Mutating a minibinder against a Demequina endonuclease domain-containing protein

The target is an endonuclease domain-containing protein from Demequina, or possibly one domain of it: MATVAPPIAAVQAFGDLPVSRRGEALFHPLRAGVVSPEDLRDAVEIVPRVRGRKDFLRLLDAVAAGAESWLEAEGMRRVFNTTEFAQLLPQHVLDVDGVRYRADLYDTNTRTVIELDGSQFHDSSPRRVRDLRRDAALASIGILTIRLSYRDVVERPEWCRRTVRAALDARAKRP

The starting design is a minibinder of 72 residues: SDDEEEKEELAIKLIKDIPILLKLIAKDIAEFKAKVESGEADAEAKEQFRYTFKFQKDNLEDTIEELEEVLQ

Folding the sequences together gives this model.
Amino acid sequence: MATVAPPIAAVQAFGDLPVSRRGEALFHPLRAGVVSPEDLRDAVEIVPRVRGRKDFLRLLDAVAAGAESWLEAEGMRRVFNTTEFAQLLPQHVLDVDGVRYRADLYDTNTRTVIELDGSQFHDSSPRRVRDLRRDAALASIGILTIRLSYRDVVERPEWCRRTVRAALDARAKRP
Amino acid sequence: SDDEEEKEELAIKLIKDIPILLKLIAKDIAEFKAKVESGEADAEAKEQFRYTFKFQKDNLEDTIEELEEVLQ
Repeated sequence: MATVAPPIAAVQAFGDLPVSRRGEALFHPLRAGVVSPEDLRDAVEIVPRVRGRKDFLRLLDAVAAGAESWLEAEGMRRVFNTTEFAQLLPQHVLDVDGVRYRADLYDTNTRTVIELDGSQFHDSSPRRVRDLRRDAALASIGILTIRLSYRDVVERPEWCRRTVRAALDARAKRP
Repeated sequence: SDDEEEKEELAIKLIKDIPILLKLIAKDIAEFKAKVESGEADAEAKEQFRYTFKFQKDNLEDTIEELEEVLQ
């Protein structure tokens, strides 16, 4: 039997994955240069039954529009979208000596922040310095920050889930 | 078959998850409603509600869509 073309394989794989893992099928081949956004759009037209077609097209449209903030927020949400992480508080505000920090996700029980480390679309020295100062400020009041890269969030979601679960469990055991 | 057994296990998990997600949404709504009624729903409270509600709503929608696909 003929080998399935890479864009068609990506569309089919996307439809077979749970929402939390769909980034694996879309973003990895795009970053690797195996497919283009146009290839994927054409492929979604050809595949007759695509589970998550609306979701696939929404993600492609966001990529084409350069919607960095939306893609980052969606990536983080999708990774932790199961009930085992239901205790995580999204967009939680923490106050350290009158300075307010908005955490992407926060676990009250273990006093742990989960942050998306700087966008893959931008990297600057001033932002890195601010992140280090923020992490130190939160640490000064006993709050741990776990930073996940955008690449890992979209391409290695199960690693992110296992890593965060292990960290939260380890902190829960500390007296 | 293994496929049918796997679908049944997934359906059961999704069915268990939906009430939990609904309770989280209901809790978020109730907390915000209380702030509106007490006059404490300032701009920050409204923004926080928007983020939390959207997060939980999108999770619920995904879960429902997965269940619908499994039950076909």

The site includes the target's helical residues Arg77 and Asn81, a loop carrying Thr83, and strand residues Pro90, Gln91 and Leu105. The binder's second helix makes most of the contacts, while its first helix meets the loop. All structures and effects on binding described here come from computational prediction, not from laboratory measurement.

Each design adds mutations to the baseline, the best binder so far, which is initially the starting design.

1. Problem: Binder Phe55, in the second helix, rests against target Arg77, Pro90 and Leu105. How does Phe55Leu change affinity for the target? Solution: It is predicted to lower it sharply. No reliable binding pose emerges, so there are no new contacts to read. Leucine may be too small to span the surface that the aromatic ring covers.

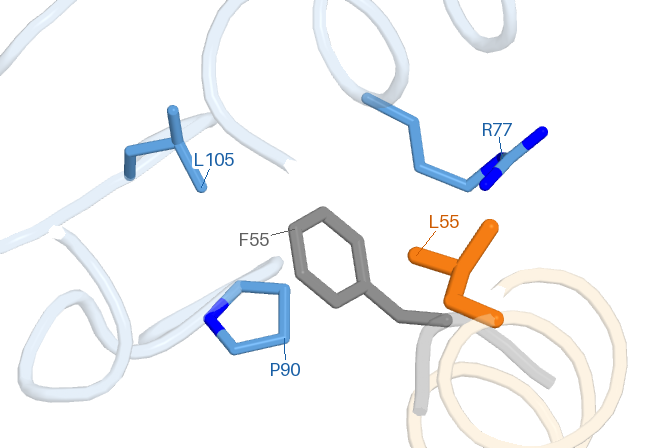
Phe55Leu laid onto the baseline pose beside target Arg77, Pro90 and Leu105, with the old side chain gray, the new one orange and target residues blue. In every panel, a dashed line is a polar contact in that particular model; the text follows the consensus of the predictions, so the two can differ.

2. Problem: Binder Ile20, in the first helix, touches target Thr83, and binder Glu47, in the second, forms a salt bridge with target Arg102. Will Ile20Met/Glu47Leu let the binder engage the target more strongly? Solution: No, predicted binding is much weaker, and the binder cannot be placed with confidence. Leucine cannot make the salt bridge, but either mutation could be responsible.

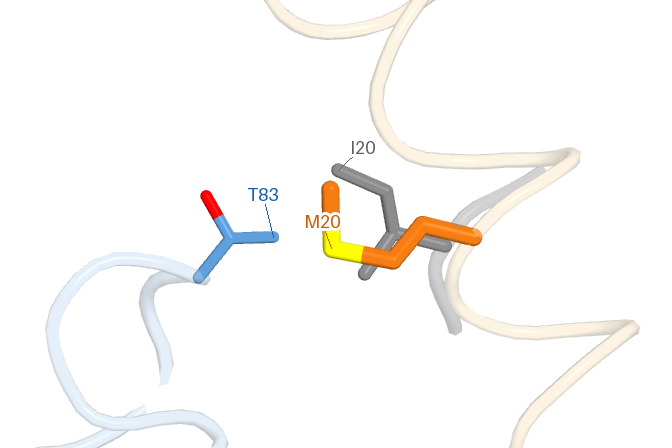
Ile20Met laid onto the baseline pose beside target Thr83.

3. Problem: Binder Asp28 has no steady partner on the target, while binder Asn59 hydrogen-bonds to target Arg77 and lies against Asn81. Would Asp28Leu/Asn59Lys be a step backward for this binder? Solution: Yes, predicted binding worsens, and the pose becomes uncertain. A lysine beside the target's arginine could be repelled, although that mutation is not tested alone.

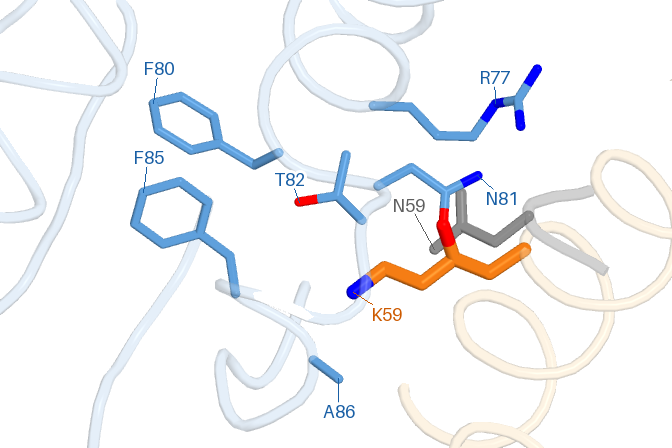
Asn59Lys among target residues including Arg77, Phe80 and Asn81.

4. Problem: Binder Lys13 only grazes target Thr82, whereas binder Phe55 covers target Arg77, Pro90 and Leu105. How does Lys13Arg/Phe55Ile change affinity? Solution: Computed affinity falls steeply, with no dependable pose. The result resembles design 1 and suggests again that a smaller aliphatic side chain cannot replace the ring, though Lys13Arg may contribute.

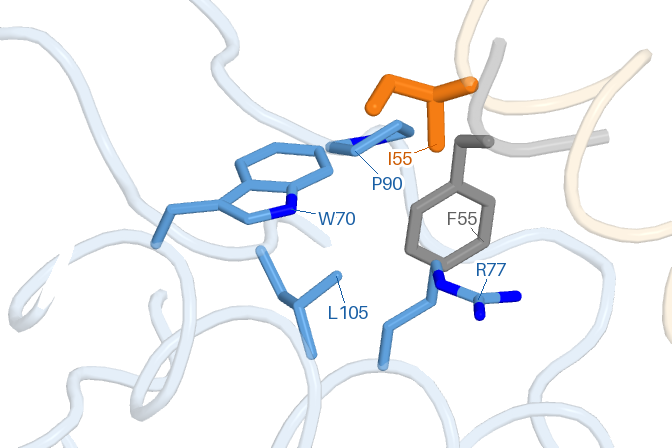
Phe55Ile with target Trp70, Arg77, Pro90 and Leu105.

5. Problem: Binder Asp58, a helical turn from Phe55, also leans on target Arg77 and sits near the like charge of target Glu74. Will Phe55Leu/Asp58Thr give the binder a stronger hold? Solution: No, the modelled hold is far weaker, and no trustworthy pose appears. Any relief from removing the negative charge seems too little to make up for leucine at position 55.

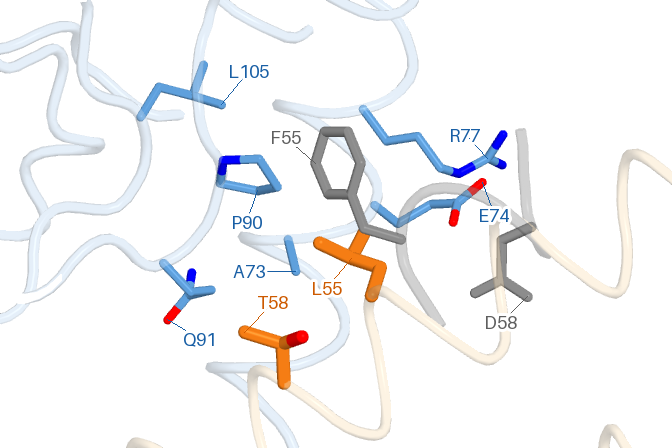
Phe55Leu/Asp58Thr among target residues including Glu74, Arg77, Pro90 and Leu105.

6. Problem: Binder Phe55 and Asp58 both meet target Arg77, with the aspartate close to target Glu74. Would Phe55Trp/Asp58Leu be a step backward? Solution: No, it is a large predicted step forward and becomes the baseline. Binder Trp55 keeps the old ring's partners and adds target Met76, while binder Leu58 stays against target Arg77. Elsewhere, binder Gln48 gains a hydrogen bond to target His92. A broader ring and the loss of charge repulsion may both help, but their shares cannot be separated.

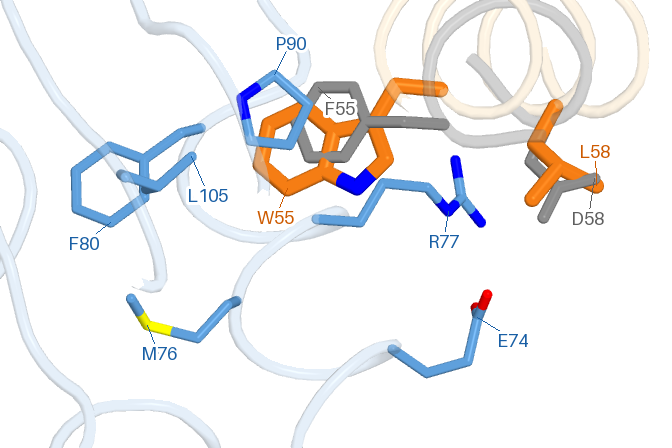
Phe55Trp/Asp58Leu with target Glu74, Met76, Arg77, Phe80, Pro90 and Leu105.

7. Problem: Binder Glu47 pairs with target Arg102, and binder Gln48 hydrogen-bonds to target His92 and the backbone of Pro90. How does Glu47Arg/Gln48Leu change affinity for the target? Solution: It is expected to lower it greatly, and the pose is unresolved. The new arginine may repel target Arg102, or leucine may sit poorly against the polar groups of the target's strand.

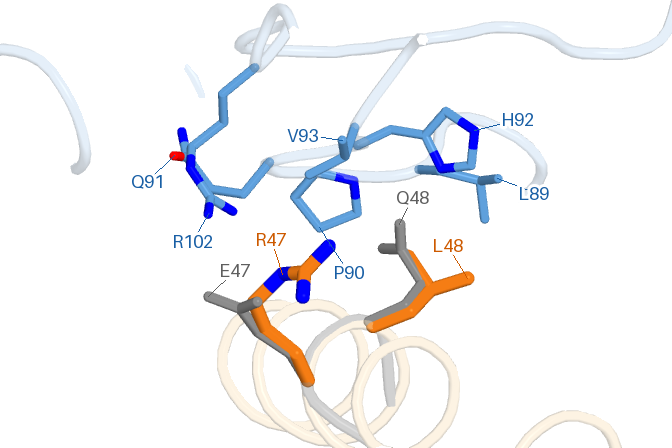
Glu47Arg/Gln48Leu laid onto the baseline pose near target Pro90, Gln91, His92 and Arg102.

8. Problem: Binder Tyr51 lies on target Pro90 and Gln91, and binder Glu66, near the end of the second helix, touches target Val19. Will Tyr51Asn/Glu66Asp let the binder engage more strongly? Solution: Yes, predicted binding is stronger, and both mutations join the baseline. Binder Asn51 still meets target Gln91, while binder Asp66 touches target Pro18 and hydrogen-bonds to the Val19 backbone. Binder Leu21 also reaches target Thr83, and binder Asp62 bonds to target Asn81. The shorter acid may fit better against the backbone, though neither mutation is isolated.

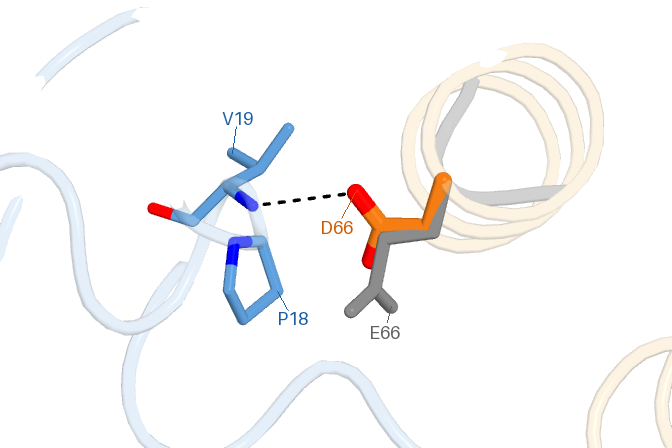
Glu66Asp beside target Pro18 and Val19, with the old binder laid onto the new pose.

9. Problem: Binder Leu10, in the first helix, makes no lasting contact with the target. Would Leu10Glu set this binder back? Solution: Yes, computed binding worsens greatly. Glu10 makes no lasting contact either, and the scattered shifts elsewhere do not clearly explain the loss. The leucine may help hold the binder's own helices together.

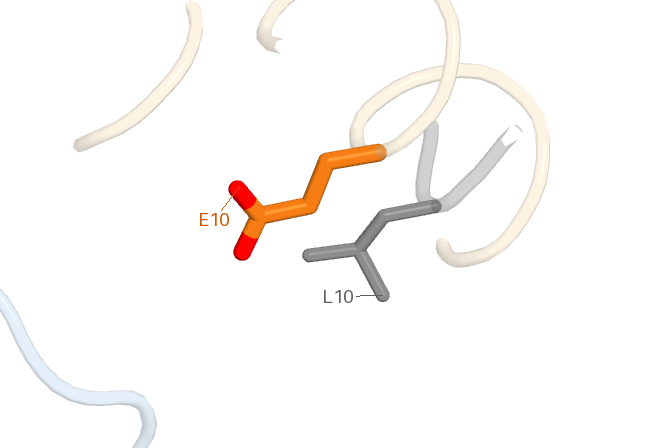
Leu10Glu, with no target residue near enough to be drawn.

10. Problem: Binder Ile20 sits against Thr83 in the target's loop. How does Ile20Thr change affinity? Solution: Predicted affinity is about the same, so the baseline keeps isoleucine. Thr20 touches the same target residue, perhaps because threonine, also branched near the backbone, offers enough of the same shape.

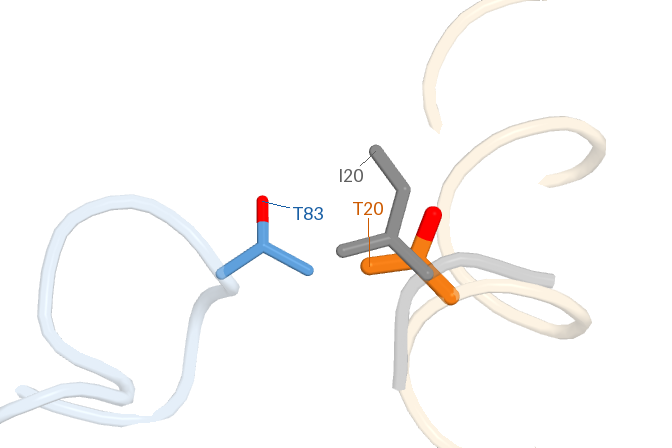
Ile20Thr beside target Thr83.

11. Problem: Binder Leu21 rests on target Thr83, and binder Thr52 just brushes target Pro90. Will Leu21Tyr/Thr52Ser strengthen engagement with the target? Solution: No, modelled engagement is far weaker, with no convincing pose. Tyrosine may be too bulky, or the threonine's methyl group may be missed, and this design cannot distinguish the two.

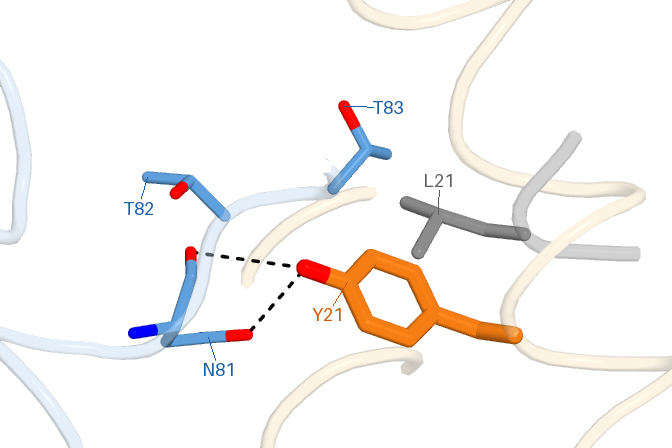
Leu21Tyr with target Asn81, Thr82 and Thr83.

12. Problem: Binder Leu21 contacts target Thr83, and this time binder Thr52 stays unchanged. Would Leu21Tyr alone be a step backward? Solution: Yes, it is enough to worsen predicted binding greatly. Tyr21 keeps the contact and adds hydrogen bonds to target Asn81 and the Thr82 backbone, but binder Asp66 loses its hold on target Pro18 and Val19. The larger ring may shift the binder, so that local gains come at a cost farther along the interface.

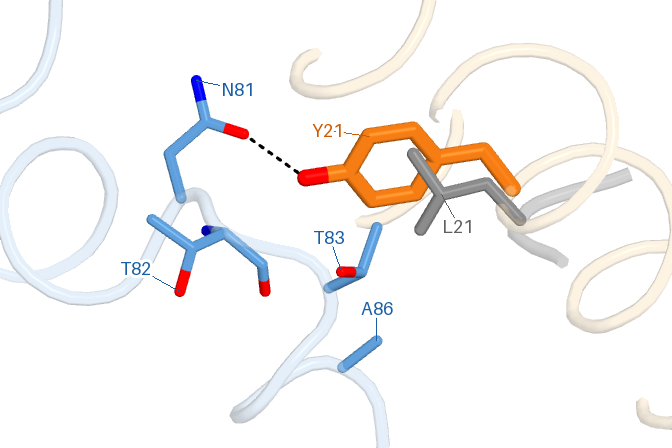
Leu21Tyr with target Asn81, Thr82, Thr83 and Ala86.

13. Problem: Binder Asp62 forms a salt bridge with target Arg77, hydrogen-bonds to target Asn81 and touches target Val19. How does Asp62Asn change affinity? Solution: It is predicted to lower it sharply. Asn62 scarcely reaches target Arg77, and binder Asn59 loses its hydrogen bond to that arginine. New bonds to target Asn81 and Thr82 do not compensate. Since asparagine is nearly the same size as aspartate, the negative charge is probably what matters.

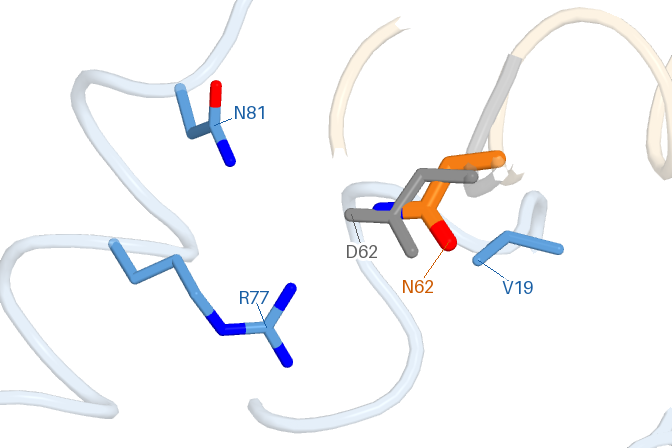
Asp62Asn with target Val19, Arg77 and Asn81.

14. Problem: Binder Thr63 makes only glancing contact with target Asn81. Will Thr63Asn let the binder engage the target more strongly? Solution: Yes, computed binding is stronger, and this becomes the baseline. Asn63 hydrogen-bonds to the backbone of target Asn81, and the backbone of binder Leu58 gains a bond to target Arg77. The amide probably reaches a partner that lies too far away for threonine's hydroxyl.

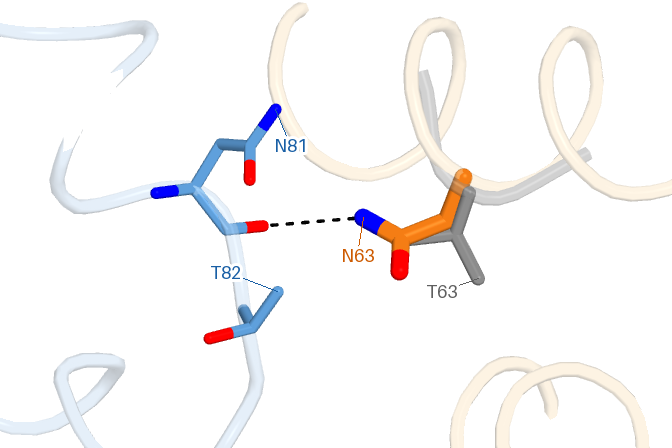
Thr63Asn beside target Asn81 and Thr82.

15. Problem: Binder Asp66 lies against target Pro18 and bonds to the Val19 backbone. Would Asp66Leu be a step backward for this binder? Solution: Yes, predicted binding is much worse. Leu66 still touches the proline, but its side chain cannot hydrogen-bond. Binder Asn63 also loses its bond to target Asn81, and binder Glu65 its salt bridge with target Arg22. This stretch of target backbone seems to need a polar partner.

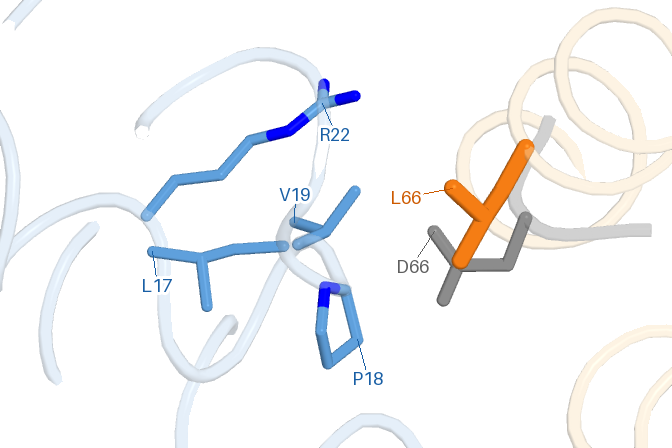
Asp66Leu with target Leu17, Pro18, Val19 and Arg22.

16. Problem: Binder Gln48 hydrogen-bonds to target His92 and the Pro90 backbone. How does Gln48Ser change affinity for the target? Solution: It is expected to leave it about unchanged, and the baseline keeps glutamine. Ser48 has no consistent target contact, so the glutamine's bonds apparently add little, perhaps because water can satisfy the same groups.

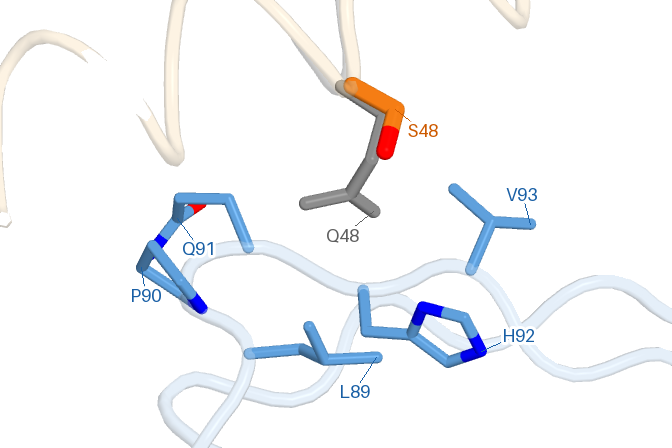
Gln48Ser beside the target stretch from Leu89 to Val93.

17. Problem: Binder Glu44 forms a salt bridge with target Arg100, while binder Asp66, at the helix's other end, meets target Pro18 and Val19. Will Glu44Lys/Asp66Glu tighten binding? Solution: No, modelled binding is far weaker. Lys44 trades the salt bridge for contact with target Val93. Glu66 keeps the backbone bond, but binder Asp62 and Asn63 lose theirs to target Asn81. The reversed charge, the longer acid or both may unsettle the helix's position.

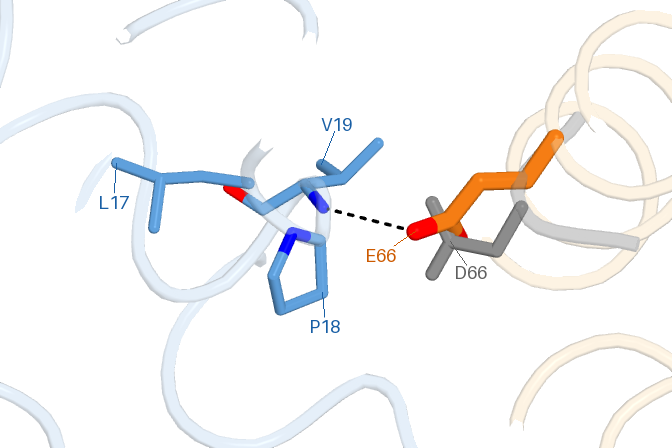
Asp66Glu with target Leu17, Pro18 and Val19.

18. Problem: Binder Leu21 touches target Thr83, while binder Arg50 has no regular target partner. Would Leu21Tyr/Arg50Lys be a step backward? Solution: Yes, a large one in predicted binding. Lys50 likewise finds no partner. Tyr21 again bonds to target Asn81 and Thr82, but hydrogen bonds disappear between binder Asp17 and target Thr83 and between binder Leu58 and target Arg77. Given design 12, the tyrosine is the likelier cause.

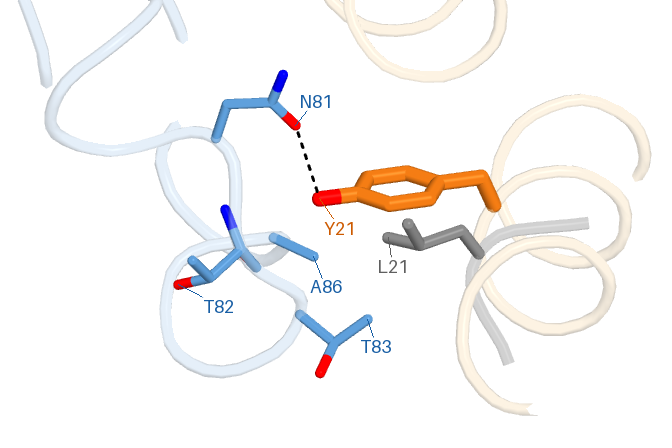
Leu21Tyr near target Asn81, Thr82, Thr83 and Ala86.

The best binder overall is design 14, which carries Tyr51Asn/Phe55Trp/Asp58Leu/Thr63Asn/Glu66Asp. It is predicted to bind far better than the starting design, with a confidently modelled interface.

Its sequence is: SDDEEEKEELAIKLIKDIPILLKLIAKDIAEFKAKVESGEADAEAKEQFRNTFKWQKLNLEDNIEDLEEVLQ

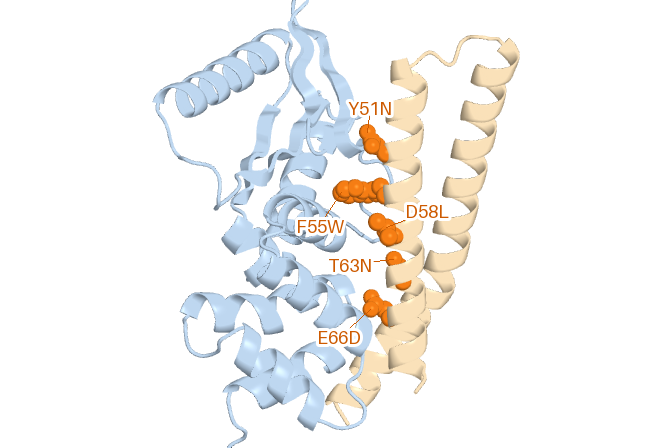
The whole final complex, with the target pale blue, the binder pale orange and the side chains that differ from the start as orange spheres.

Against this target, the predictions favor a binder whose second helix carries the interface around target Arg77 and Asn81. They favor a large aromatic side chain at binder position 55, against target Arg77, Pro90 and Leu105, with tryptophan plus leucine at 58 the best pairing tried. They also favor a negative charge at binder position 62 for target Arg77, and asparagine at 63 for the backbone of target Asn81. Aspartate at binder position 66, which arrives together with asparagine at 51, supplies a short polar partner for the backbone of target Val19. Binder positions 20 and 48 are more forgiving, accepting threonine and serine respectively.

The predictions disfavor smaller aliphatic residues at binder position 55, a neutral amide at 62, leucine at 66, tyrosine at 21 despite its added hydrogen bonds, and glutamate at 10 despite its lack of target contact. They also lean against positive charges at binder positions 44, 47 and 59, which face target arginines, although that evidence comes only from paired mutations.